Q: The target is the LPS assembly lipoprotein LptE from Aliidiomarina, possibly a single domain of it: MPENLTEVSVQASKRSEVATGLRRALAQRQIAVVPYSDGTPVIEVGQEKLDRRILSLTPSGQVAEYEFIYTLPIRFVHASGQAQEQTIELSRDYQDDPNFALAKTREFELVIREMRSDAVQRALILMNQYLRD

The starting design is a 77-residue minibinder: SIRLVVKPTQILFEYEAGGDDFYFFISFDDNKEVNVLVRNLDTGAEFEAEIPADADDDEEVTVEIDIDGDDVDVTVN

How does it sit?

A: All structures and binding effects here are computed, not measured. Binder T9 and I11 pair backbone to backbone with target strand residues R52 and L50. Binder I11, F13 and F25 cover a hydrophobic patch formed by target L50, F108 and I112, while binder D21, R39, E46 and E48 form salt bridges. Each variant builds on the template, the best design so far.

Q: Binder I11 packs against target L50, R52, F68 and F108, and binder E48 pairs with target R106. How does I11→V/E48→M affect affinity?

A: Predicted affinity decreases, with no reliable binding arrangement. Valine may underfill the patch, and methionine cannot form the salt bridge. The starting design remains the template.

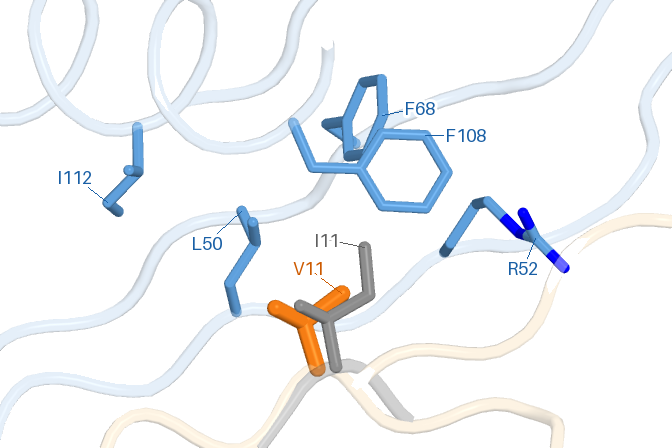
I11→V by target L50, F68 and F108, with the old side chain gray, the new one orange and target residues blue. Each close-up shows one of several predicted models, with close polar atoms joined by dashes; some don't hold up in repeat predictions, and the text doesn't count them.

Q: Binder D30 grazes target V63 and Y66, and L37 rests on target T105 and R106. What happens with D30→I/L37→D?

A: Modelled binding gets weaker, and the placement is uncertain. Putting a charge where leucine packed may be costly.

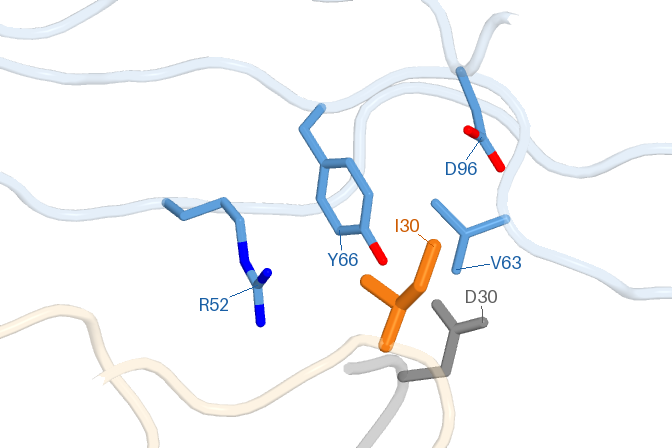
D30→I, overlaid on the earlier pose, near target V63 and Y66.

Q: Binder F13 and F25 both touch target I112, and Y15 hydrogen-bonds to target E17. Is F13→R/Y15→W/F25→L a stronger binder?

A: No, it is predicted to be weaker, without a dependable pose. Arginine probably suits the hydrophobic patch poorly, though any of the mutations could contribute.

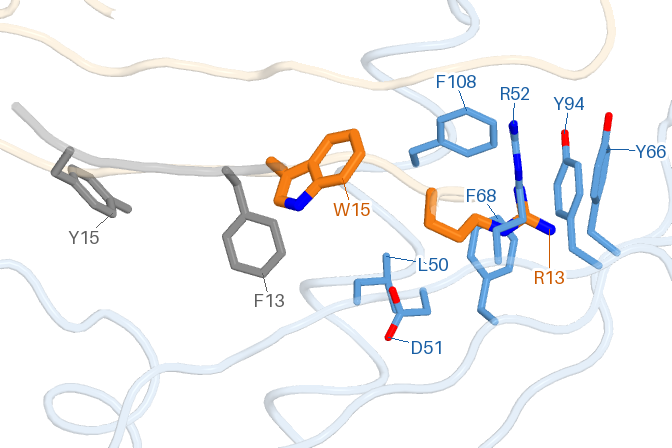
F13→R/Y15→W, overlaid on the earlier pose, with target L50, F68 and F108.

Q: Binder T9 pairs with target R52, Y15 touches target R15 and E17, and S27 meets target F108. What would you expect from T9→L/Y15→E/S27→Y?

A: Probably stronger binding, so this becomes the template. Binder L9 keeps the backbone pairing and packs against target R52 and I54. Y27 lies along target K104, T105 and F108, hydrogen-bonding to T105. The added packing plausibly outweighs placing binder E15, which still touches target R15, near the like charge of target E17.

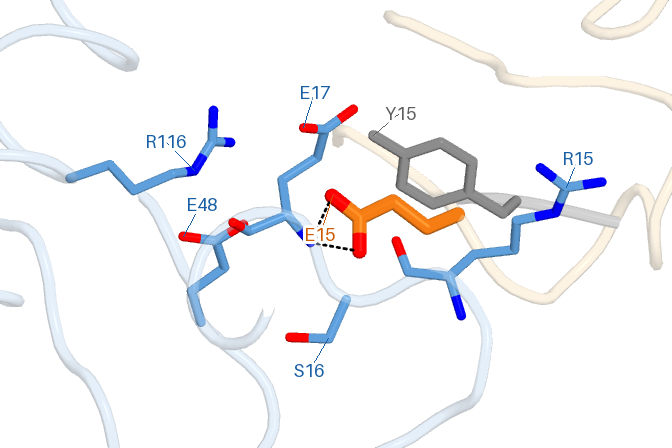
Y15→E beside target R15, E17 and E48.

Q: Binder E14 and D29 make no lasting target contact. Does E14→M/D29→L bind less well than the template?

A: No, it is predicted to bind better, and both mutations carry forward. Neither new residue engages the target. Binder D21 gains a salt bridge to target K14, but the contacts leave the cause unclear.

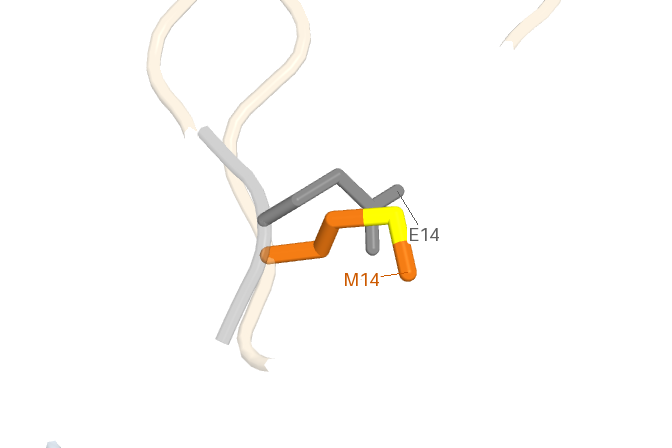
E14→M, with no target residue near enough to draw.

Q: Binder A17 has no regular contact, while D42 now forms a salt bridge with target R15. Is binding better after A17→P/D42→K?

A: Better, by prediction, making this the template. Neither new residue holds the target. Binder E48 gains a hydrogen bond to target T105, while binder D21 and L37 lose some contacts. Proline may stiffen its loop, but the contacts don't explain the gain.

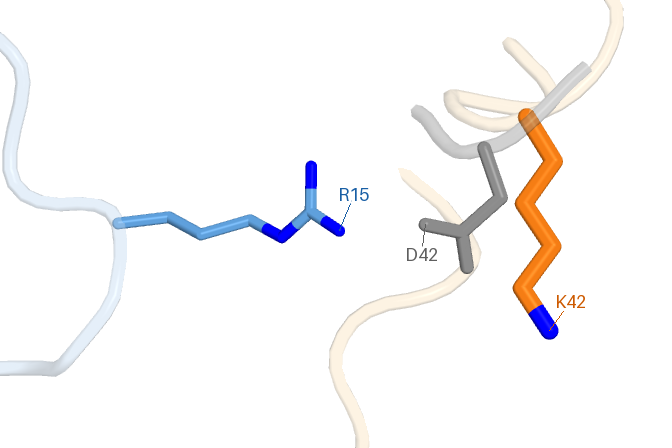
D42→K near target R15.

Q: Binder Q10 brushes the target strand, Y27 lies on the target helix, and R39 pairs with target E109. How does Q10→Y/Y27→Q/R39→K affect affinity?

A: Computed affinity decreases sharply, and no convincing pose emerges. Lysine keeps the charge, so losing the tyrosine's broad packing is a likelier, though unisolated, cause.

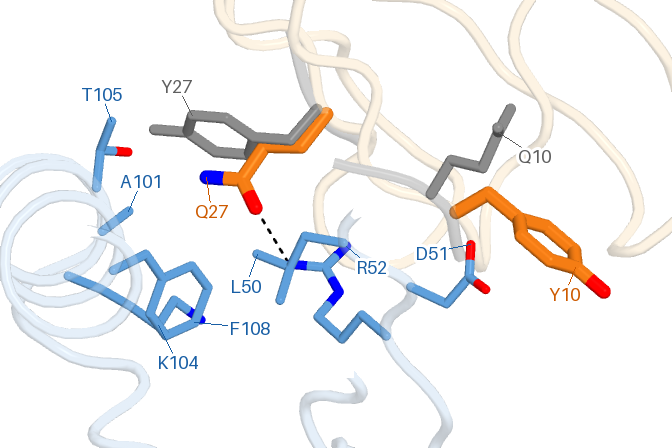
Y27→Q/Q10→Y with target R52, T105 and F108.

Q: Binder E15 touches target R15, and F25 covers target T105, F108, E109 and I112. What happens with E15→D/F25→H?

A: Predicted binding gets much weaker, with no trustworthy placement. Histidine may be too polar for this patch, and aspartate has less reach than glutamate.

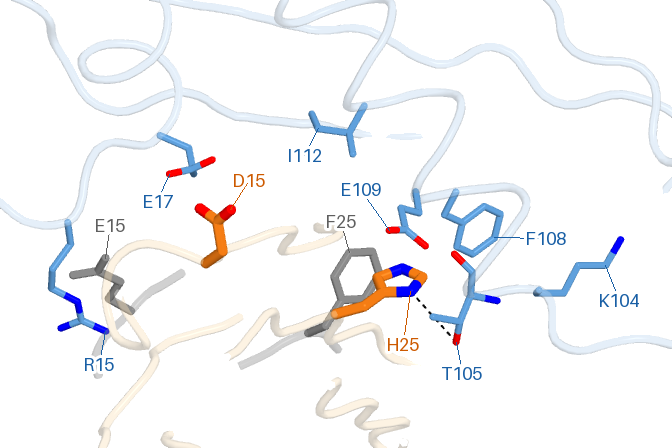
F25→H/E15→D with target R15, F108 and I112.

Q: Binder F13 packs against target E48, K49, L50 and I112, E15 against target R15, and Y27 against the helix. Is F13→R/E15→Q/Y27→W stronger?

A: No, it is far weaker in the prediction, and it docks differently. Binder R13 moves to target P98 and N99, W27 lands on target L50, and Q15 loses contact. This suggests the original face no longer fits.

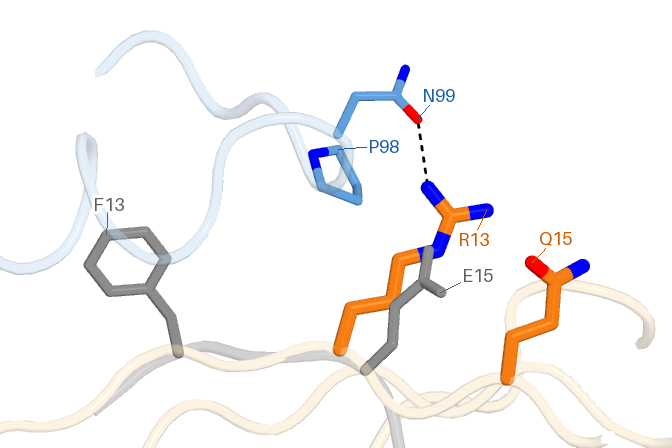
F13→R/E15→Q near target P98 and N99, with the old binder overlaid on the new pose.

Q: Binder F25 sits against target F108 and E109, and E46 pairs with target R106. What would you expect from F25→D/E46→L?

A: Probably much weaker binding; no pose is reliable. Aspartate would bring negative charge to hydrophobic surface beside target E109, and leucine forfeits a salt bridge.

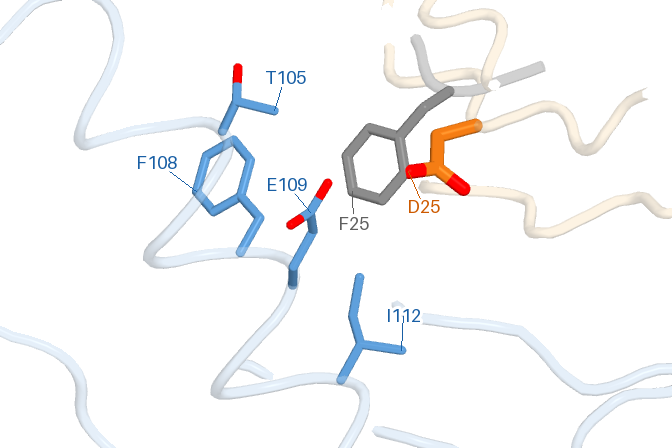
F25→D by target F108, E109 and I112.

Q: Binder L9 lies against target R52, and R39 pairs with target E109. Does L9→F/R39→H bind less well?

A: Yes, far less well by prediction, and its position is unresolved. The ring might crowd the backbone pairing, while mostly neutral histidine is a poor partner for glutamate.

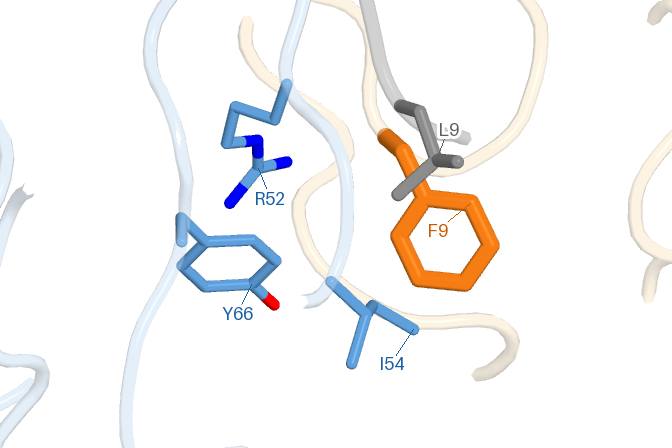
L9→F, overlaid on the earlier pose, by target R52, I54 and Y66.

Q: Binder F13 spans target L50 and I112, and R39 offsets the charge of target E109. Is binding better after F13→N/R39→N?

A: No, it is predicted to be much worse, with no credible docking. The short, neutral asparagines presumably replace neither the ring's packing nor the salt bridge.

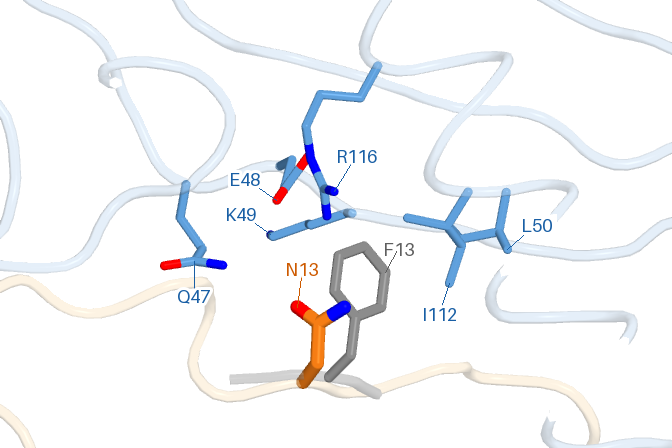
F13→N, overlaid on the earlier pose, by target L50 and I112.

Q: Binder Y23 only skims target E109, while Y27 hydrogen-bonds to target T105. How does Y23→N/Y27→W affect affinity?

A: Modelled affinity drops steeply, leaving the pose uncertain. Tryptophan is bulkier and lacks tyrosine's hydroxyl, though losing Y23 could also unsettle the binder's sheet.

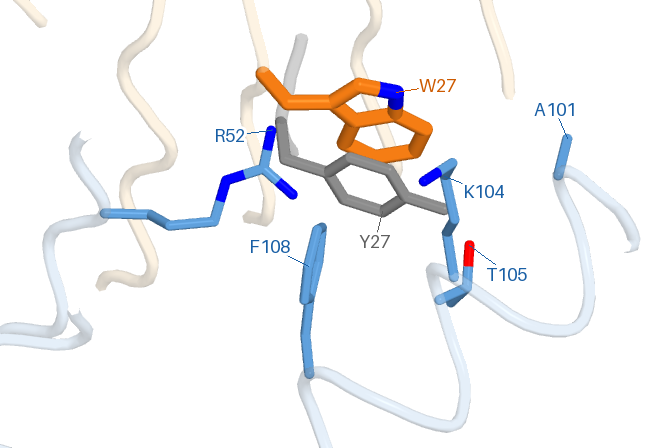
Y27→W by target K104, T105 and F108.

Q: Binder F25 covers the helix patch, F28's backbone bonds to target R52, and L29 now touches target K104. What happens with F25→L/F28→M/L29→N?

A: Predicted binding improves, and this becomes the template. Binder L25 packs only against target E109, M28 keeps the backbone bond, and N29 sits free. Binder L9 and D30 gain hydrogen bonds to target R52 and Y66, respectively, perhaps through slight reseating. F25→L also appeared in a weaker variant, so leucine looks tolerated here rather than necessarily beneficial.

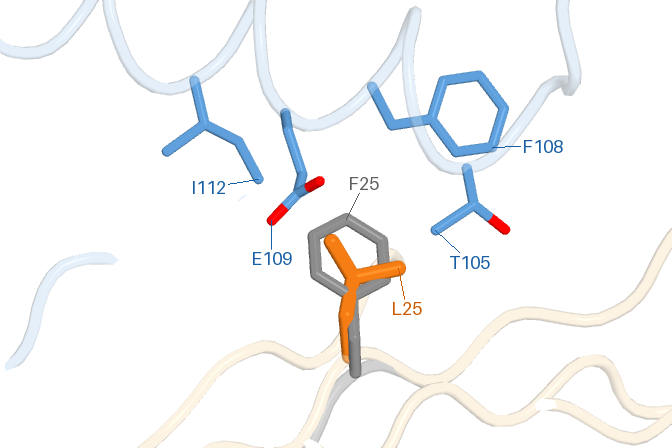
F25→L by target T105, F108, E109 and I112.

Q: Binder M28 bonds to target R52 through its backbone, and K42 has no steady partner. Is M28→F/K42→D stronger?

A: Yes, it is predicted to be stronger, and both reversions enter the template. F28 keeps the backbone bond, and D42 regains its salt bridge to target R15. Binder D21 replaces D20 as the partner of target K14. Acids plausibly suit this basic loop, but the earlier gain with D42→K prevents crediting D42 alone.

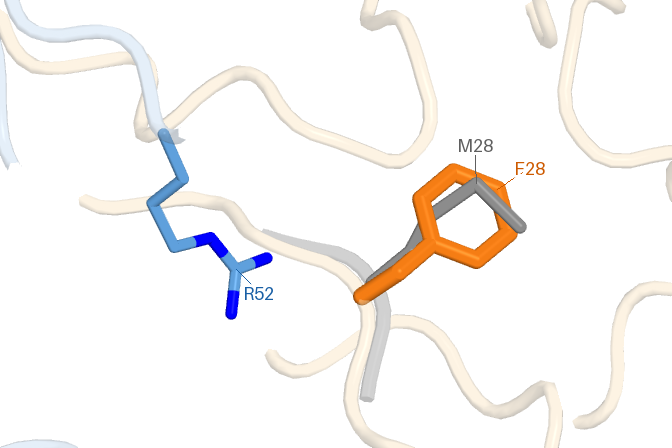
M28→F beside target R52.

Q: Binder F13 covers target L50 and its neighbors, E15 touches target R15, and E16 is free. What would you expect from F13→I/E15→D/E16→Y?

A: Probably much weaker binding. Binder I13 gains a backbone bond to target Q47 and still touches target E48 and I112, but loses K49 and L50. Binder D15 trades target R15 for a hydrogen bond to S13, and Y16 stays free. The lost packing likely outweighs the new bonds.

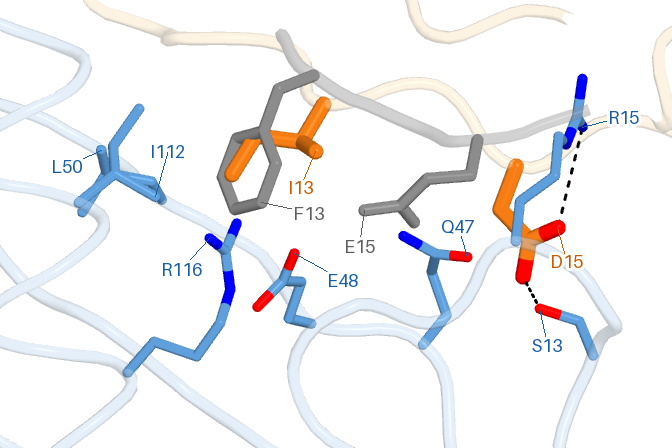
F13→I/E15→D with target S13, R15, L50 and I112.

Q: Binder L9 packs against target R52 and I54, L25 against target E109, and Y27 along the helix. Does L9→N/L25→T/Y27→S bind less well?

A: Yes, much less well by prediction, with no clear placement. These smaller, polar side chains probably leave too little hydrophobic contact.

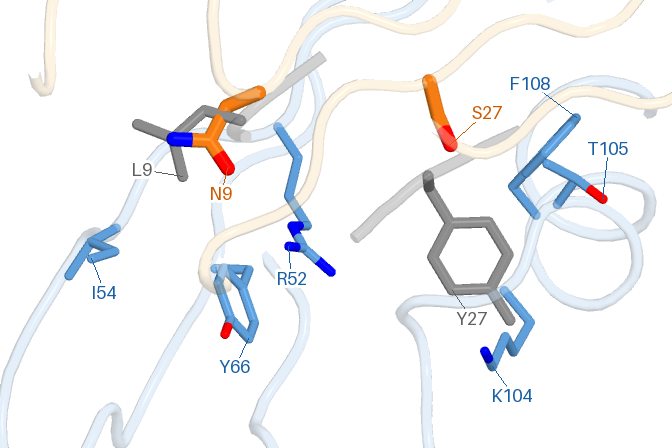
L9→N/Y27→S with target R52, I54, T105 and F108.

Q: Which design is best overall?

A: The one carrying T9→L/E14→M/Y15→E/A17→P/F25→L/S27→Y/D29→N. It is predicted to bind far better than the starting design, with a confidently modelled interface: SIRLVVKPLQILFMEEPGGDDFYFLIYFNDNKEVNVLVRNLDTGAEFEAEIPADADDDEEVTVEIDIDGDDVDVTVN

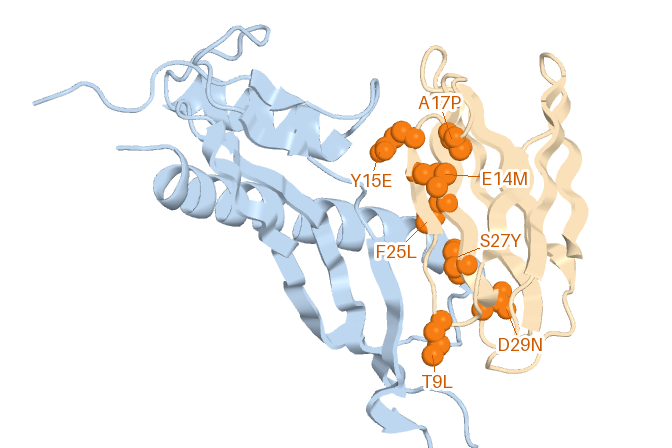
The final complex, target pale blue and binder pale orange, with side chains changed from the start as orange spheres.

Q: What does this target want from a binder?

A: The predictions favor backbone bonds from binder positions 9, 11 and 28 to target L50 and R52, supported by hydrophobic packing. That means leucine at 9, isoleucine at 11, phenylalanine at 13, leucine or phenylalanine at 25, leucine at 37, and tyrosine at 27 to cover target F108 and hydrogen-bond to T105.

Around the rim, they favor complementary charges: binder D21 and perhaps D42 toward target R15, binder E46 and E48 toward target R106, and binder R39 toward target E109.

They disfavor polar or charged residues at 13 and 25, shortening E15 to aspartate, and replacing Y27 or R39. Mutations always came in groups, so each single-position preference remains an inference.